# Shaping a nanobody against a SecDF head domain

The target is a Myxococcia protein annotated as containing a SecDF P1 head subdomain. Its binding site is built mostly from strands and their neighbouring loops.

Target sequence: MSPRFRSFALRLVSTNPKAQRFSSWESGEIFPLSSRILLSGRHLREVRLLPDVRTGRPLIHLALRAGAKRRFALMTRRHKGRILAIVVGGKVVLAAPIYAQITSGILRIRLQKTQHIRRVYALITGR

The starting binder was a 117-residue nanobody: QVQLQESGGGLVQPGGSLRLSCAASGFTFRIWRQRWYRQAPGEEREFVAFINVRLGRTNYADSVKGRFTISRDNGKNTLYLQMNSLKPEDTAVYFCVADVDLDNESWGQGTQVTVSS

In silico complex, binder last:
Amino acid sequence: MSPRFRSFALRLVSTNPKAQRFSSWESGEIFPLSSRILLSGRHLREVRLLPDVRTGRPLIHLALRAGAKRRFALMTRRHKGRILAIVVGGKVVLAAPIYAQITSGILRIRLQKTQHIRRVYALITGR
Amino acid sequence: QVQLQESGGGLVQPGGSLRLSCAASGFTFRIWRQRWYRQAPGEEREFVAFINVRLGRTNYADSVKGRFTISRDNGKNTLYLQMNSLKPEDTAVYFCVADVDLDNESWGQGTQVTVSS
Repeated sequence: MSPRFRSFALRLVSTNPKAQRFSSWESGEIFPLSSRILLSGRHLREVRLLPDVRTGRPLIHLALRAGAKRRFALMTRRHKGRILAIVVGGKVVLAAPIYAQITSGILRIRLQKTQHIRRVYALITGR
Repeated sequence: QVQLQESGGGLVQPGGSLRLSCAASGFTFRIWRQRWYRQAPGEEREFVAFINVRLGRTNYADSVKGRFTISRDNGKNTLYLQMNSLKPEDTAVYFCVADVDLDNESWGQGTQVTVSS
């Protein structure tokens, strides 16, 4: 049986300033996000805590399932210039513009507080 | 790739001011957001301020709000942090961060700020 992941949603930053607003985990930066969830925990194949090879600090490695990998590649091509946001536990853990189509199916979450990275990991994995 | 170099740190008395600079070089036109973080001895890095050039927003950690101002000179690719009314608890190494895309954030090496009587 494949692992079950939860509390994870990928959304676009909305151009409508009245869209529901989410704050980021560490900075409190506010993002109006589209209500459409583009990817959820069911699209994840693997969630791991790994050392960042450049810094040695922990990061969360997310791998998409094969079908979701293709869907994400198409979405990132369609939405070039938009800002993606990853939401975990109702807060933004990552936001960044889409400059090119993303085909790897890999996402990485970096937070500076160990308490935050461990809490985010626990929310995604249900531990 | 973006390279960052902080400067402007030093020793200052409580109530004093410092202005930190962070010069960016390399592939700088893709920078959409910059941040300041700080790290006191024995502590983890903590958020200080961000400037989001794409969305036109700035904000600050509660502990520095009203005392610190983040700004950016886009023509010079230089980020600033004006620090006023400094307190001993502001003592830390200050880092600038440049955000480019999902897998591309760059950190400077840091500049020491010491607030001591």

Numbering runs sequentially along each chain, without an antibody scheme. All structures here are predictions, and every binding outcome was computed from them, not measured.

The site includes a hydrophobic patch (F31, I83, L94, A95, A96, P97), with acidic E29 and aromatic Y99 nearby. The nanobody covered it with all three CDR loops, while its framework reached the target's Q112 to T114. Each design below was made from, and compared with, the best so far: the incumbent.

## 1. R30G and R54G

The binder's R30, in CDR1, lay against target Y99 and made a backbone hydrogen bond to it. R54, in CDR2, touched target I83 and hydrogen-bonded to the G81 backbone. With both swapped to glycine, predicted affinity was far lower, and no reliable pose emerged. Lost side chains and floppier loops could both be responsible.

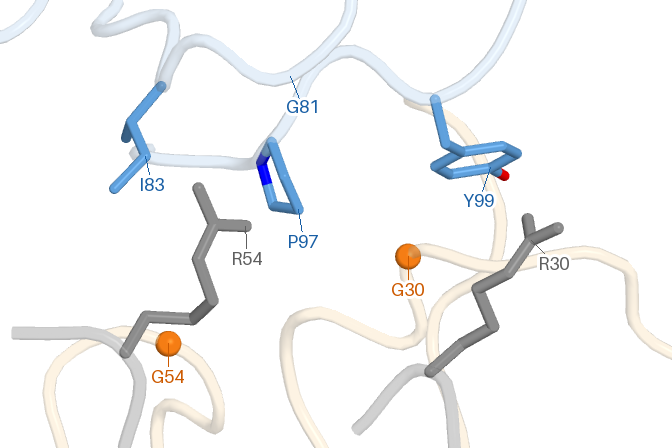
R30G and R54G near target G81, I83, P97 and Y99, with old side chains in gray, new ones in orange and target residues in blue. These views use one predicted model apiece and draw its polar contacts as dashes; the discussion ignores those that don't recur across predictions.

## 2. E105N

E105, in CDR3, only grazed the target's R54, R110 and Q112. Computed binding went up with asparagine, and this design became the incumbent. N105 held no lasting contact, so the interface offers no clear explanation.

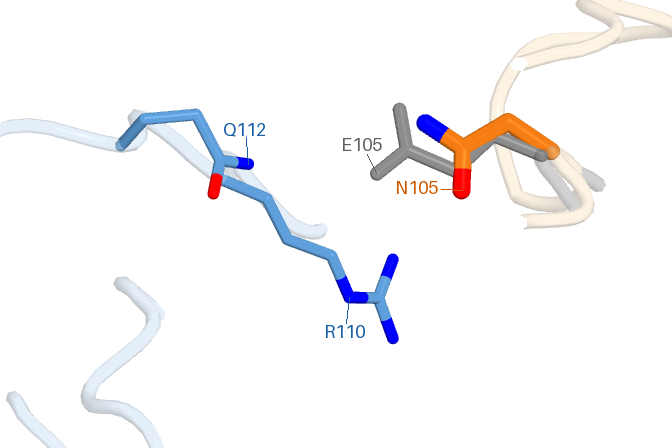
E105N beside target R110 and Q112.

## 3. V100L

V100, in CDR3, rested against target Y99. The leucine version underperformed badly in silico. L100 merely brushed P97 and Y99, although the binder's L102 picked up target L84. The longer side chain may have fitted less snugly.

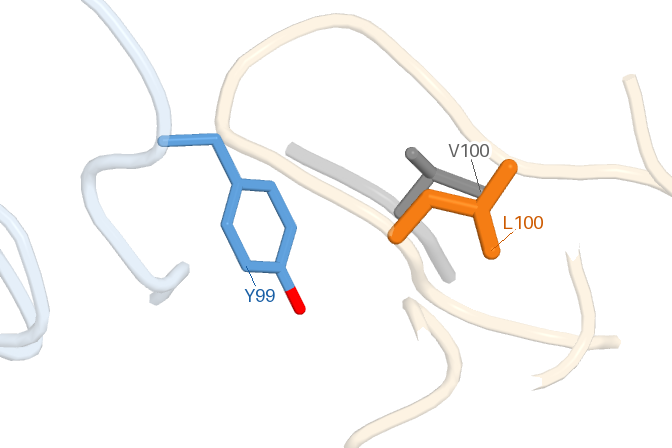
V100L beside target Y99.

## 4. F50W

F50, in CDR2, leaned on target E29. Tryptophan sent computed binding sharply down and left the pose uncertain. Its double ring was probably too bulky for the space.

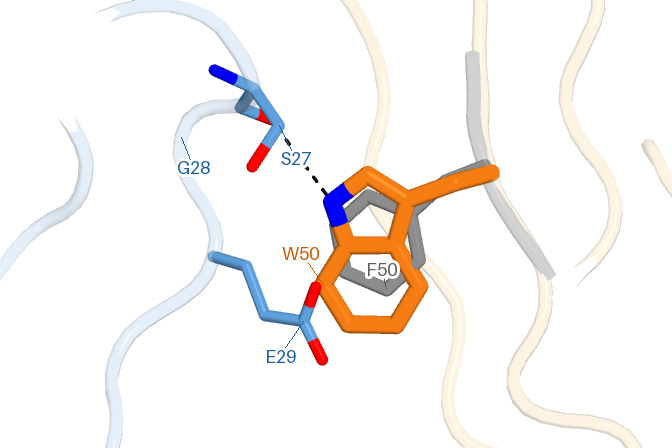
F50W near target S27, G28 and E29.

## 5. G56R

G56, in CDR2, had no regular contact with the target. The arginine design outperformed the incumbent in silico and replaced it. R56 made no consistent contact either, but the binder's L102 gained target L84. Any benefit was presumably indirect, perhaps through loop shape.

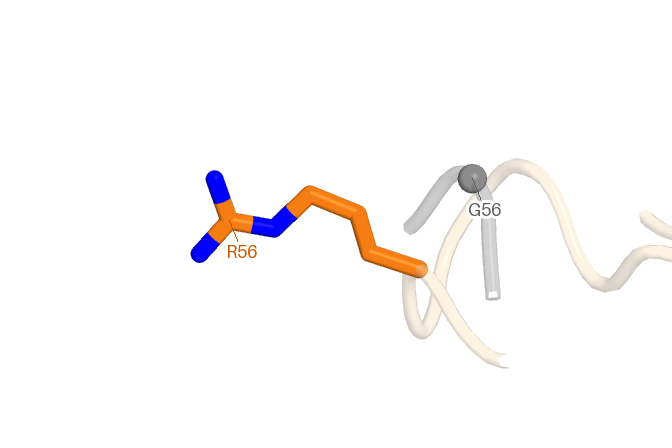
G56R, with no target residue close enough to draw.

## 6. N52T and V100L

N52, in CDR2, hydrogen-bonded to target E29, and V100 touched target Y99. Together, these swaps made predicted affinity much lower. The complex could not be modelled with confidence, and this design alone could not divide the blame.

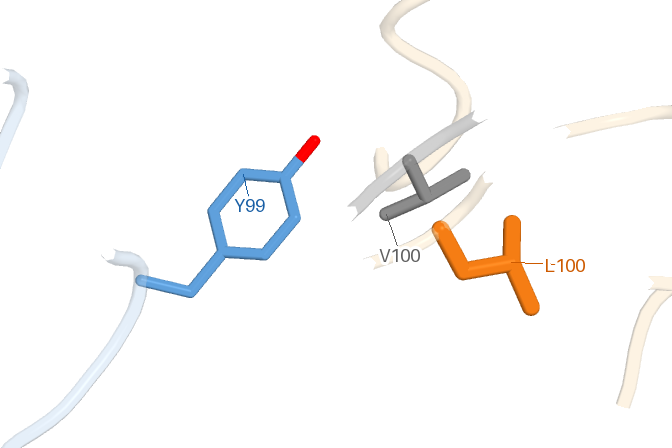
V100L next to target Y99.

## 7. V100L

The leucine swap was tried alone again, now with R56 present and V100 still against target Y99. Computed binding hardly moved, and valine stayed. L100 again skimmed P97 and Y99, while the binder's L102 lost target L84. Leucine's cost apparently depended on the background, but in neither case did it help.

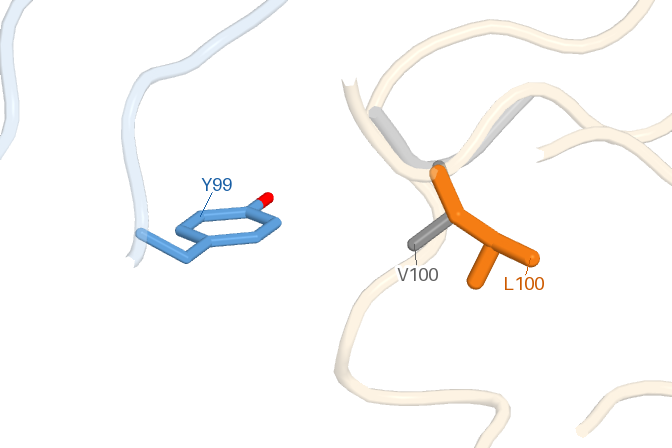
V100L and target Y99.

## 8. R33E and V100L

R33, in CDR1, formed a salt bridge with target E29, while V100 met target Y99. The pair underperformed heavily in silico, with no trustworthy pose. Since V100L alone was neutral on this incumbent, R33E is the likelier cause: it would put a negative charge opposite another.

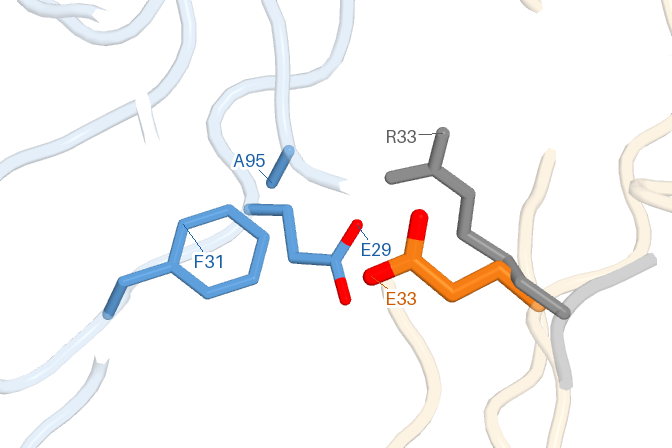
R33E, laid onto the earlier design's pose, near target E29, F31 and A95.

## 9. N52T

This time N52, the hydrogen-bond partner of target E29, was swapped alone. Predicted affinity was far lower. T52 did not hold on to the target, and three other links vanished: W32 to target F31, R54 to target G81, and E44's salt bridge to target R57. A new bond from N59 to the target's S27 backbone did not compensate. Threonine's hydroxyl probably could not reach where asparagine's amide had, which would also account for design 6.

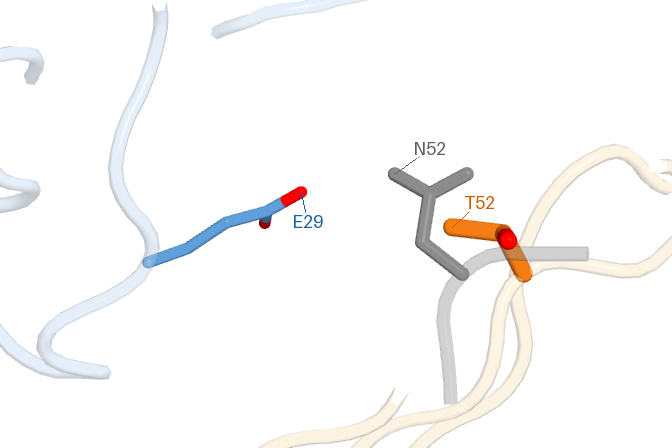
N52T beside target E29.

## 10. D101V

D101, in CDR3, sat against target Y99. Computed binding went down steeply with valine, and no dependable pose was found. A greasier residue might seem a good match for tyrosine, but aspartate may have been supporting the loop's shape.

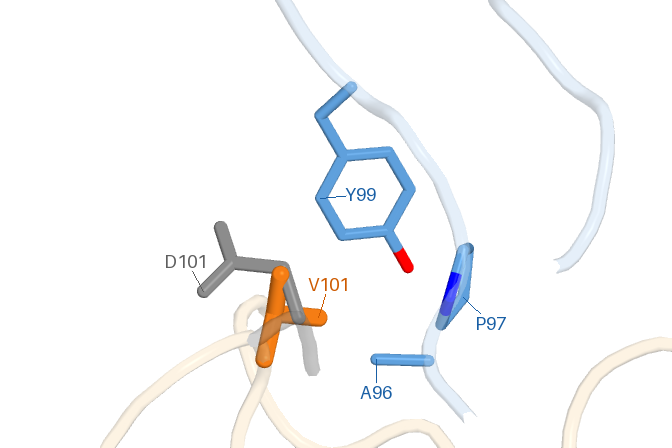
D101V near target A96, P97 and Y99.

## 11. D101I and D103Y

Two CDR3 aspartates changed together: D101, against target Y99, and D103, salt-bridged to target R108. The design fell far below the incumbent in silico, and its placement was uncertain. Isoleucine is branched and hydrophobic like valine, so it may have repeated design 10's problem. The separate effect of D103Y remains unknown.

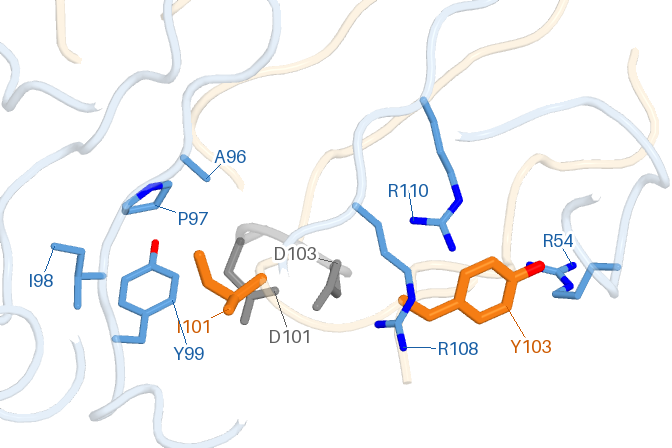
D101I and D103Y, laid onto the earlier design's pose, near target R54, A96, P97, I98, Y99, R108 and R110.

## 12. R35I and L102Y

R35, in CDR1, had no stable target partner, whereas L102, in CDR3, nestled among target L84, L94, A96 and I102. Predicted affinity was about the same, and neither swap was kept. I35 stayed out of contact, and Y102 touched target I102 and L107. Binder R45 and R57 gained backbone-mediated hydrogen bonds to target K113 and I30, respectively. Gains and losses may have cancelled.

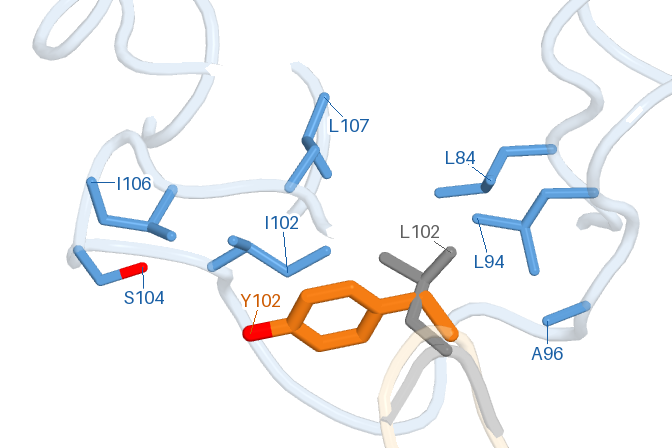
L102Y among target L84, L94, A96, I102, S104, I106 and L107.

## 13. F50Y and L102M

F50 lay against target E29, and L102 occupied its hydrophobic cluster. Swapping both left computed binding essentially level, so the incumbent stood. Y50 still met E29, while M102 kept target L84, L94 and I102 and traded A96 for L107. Flexible, nonpolar methionine seems a fair substitute for leucine here.

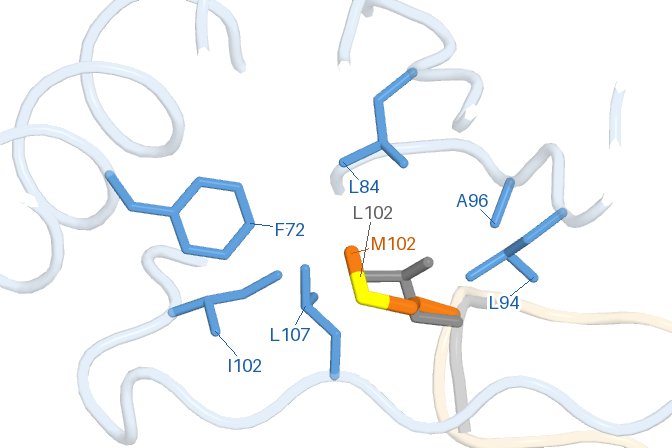
L102M among target F72, L84, L94, A96, I102 and L107.

## 14. F50Y

Next, F50 alone gained a hydroxyl beside target E29. The design roughly tied the incumbent in silico and was set aside. Y50 preserved the contact but added no hydrogen bond to the target, which may be why nothing was gained.

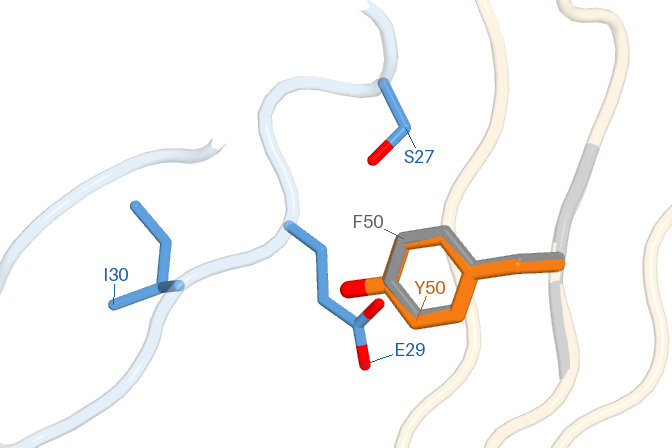
F50Y near target S27, E29 and I30.

## 15. F50V and R57T

In CDR2, F50 touched target E29, and the binder's R57 sat close to the like-charged target R21. Predicted affinity was higher, making this the new incumbent. V50 still reached E29, T57 had no persistent partner, and the binder's N59 gained hydrogen bonds to the target backbone at S27 and G28. Less bulk and less repulsion may have let the loop settle, though neither swap was tested alone.

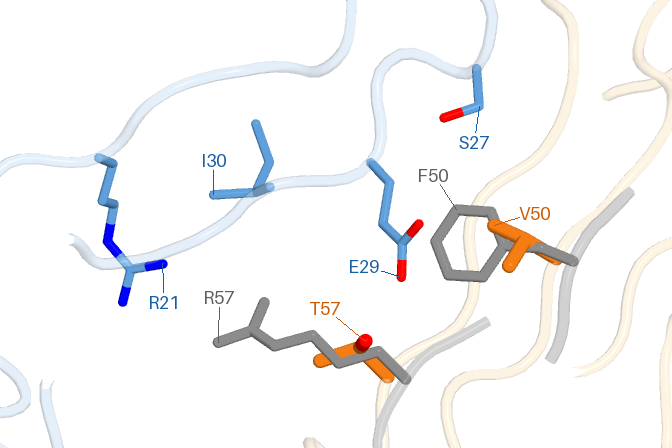
F50V and R57T near target R21, S27, E29 and I30.

## 16. R30H

R30 lay along target Y99 and hydrogen-bonded to it through the backbone. Histidine brought no real change in computed binding, and arginine stayed. H30 kept both interactions, suggesting that they do not depend on arginine's charge.

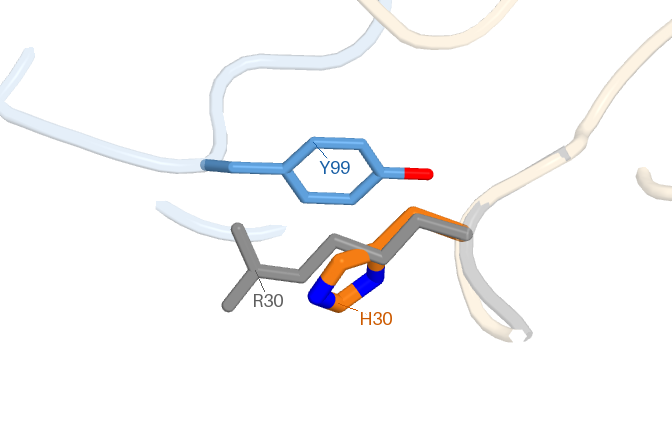
R30H beside target Y99.

## 17. R33F

R33 was still salt-bridged to target E29. With phenylalanine, predicted affinity was much lower. F33 touched target E29, F31, I83, A95 and P97, and D103 gained a backbone hydrogen bond to target R110. However, the salt bridge was gone, W32 and L55 both lost target F31, and N59 lost its bond to target S27. The ring probably crowded out its neighbours, and its added contacts seemingly could not replace the charge pair.

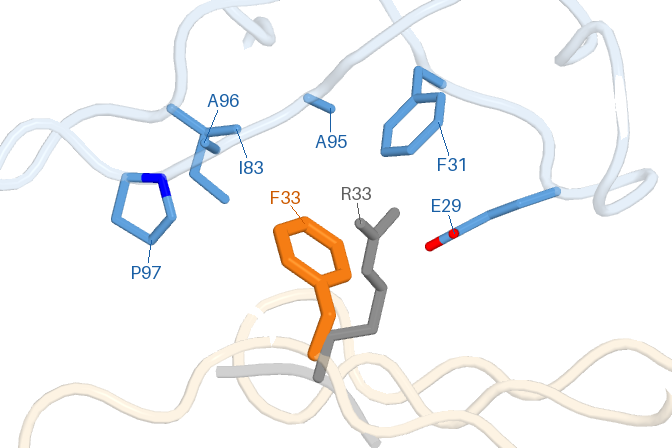
R33F among target E29, F31, I83, A95, A96 and P97.

## What this target wants

The best design overall was design 15, carrying F50V, G56R, R57T and E105N. It far outperformed the starting nanobody in silico, with a confidently modelled interface.

Final sequence: QVQLQESGGGLVQPGGSLRLSCAASGFTFRIWRQRWYRQAPGEEREFVAVINVRLRTTNYADSVKGRFTISRDNGKNTLYLQMNSLKPEDTAVYFCVADVDLDNNSWGQGTQVTVSS

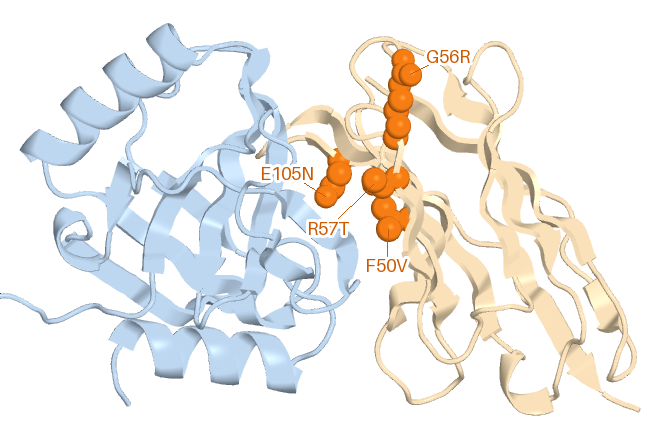
The final complex, with the target in pale blue, the binder in pale orange and side chains that differ from the start as orange spheres.

Above all, the predictions favor polar partners for target E29: a positive charge at binder position 33 and asparagine's amide at 52. Nearby, they favor valine at 50 paired with threonine at 57, a combination that left N59 bonded to the target backbone.

In the models, the hydrophobic patch is covered by binder W32, R54, L55 and L102, with methionine also tolerated at 102. Target Y99 is met by arginine or histidine at 30, valine at 100 and aspartate at 101. Framework residues Y37, E44, R45, F47 and W107 complete the interface, though none was varied. Asparagine at 105 and arginine at 56 are favored despite making no lasting contact.

The predictions argue against an acid or aromatic ring at 33, threonine at 52, tryptophan at 50, branched hydrophobes at 101, and glycine at both 30 and 54. They favor preserving the existing polar anchors and refining the residues around them.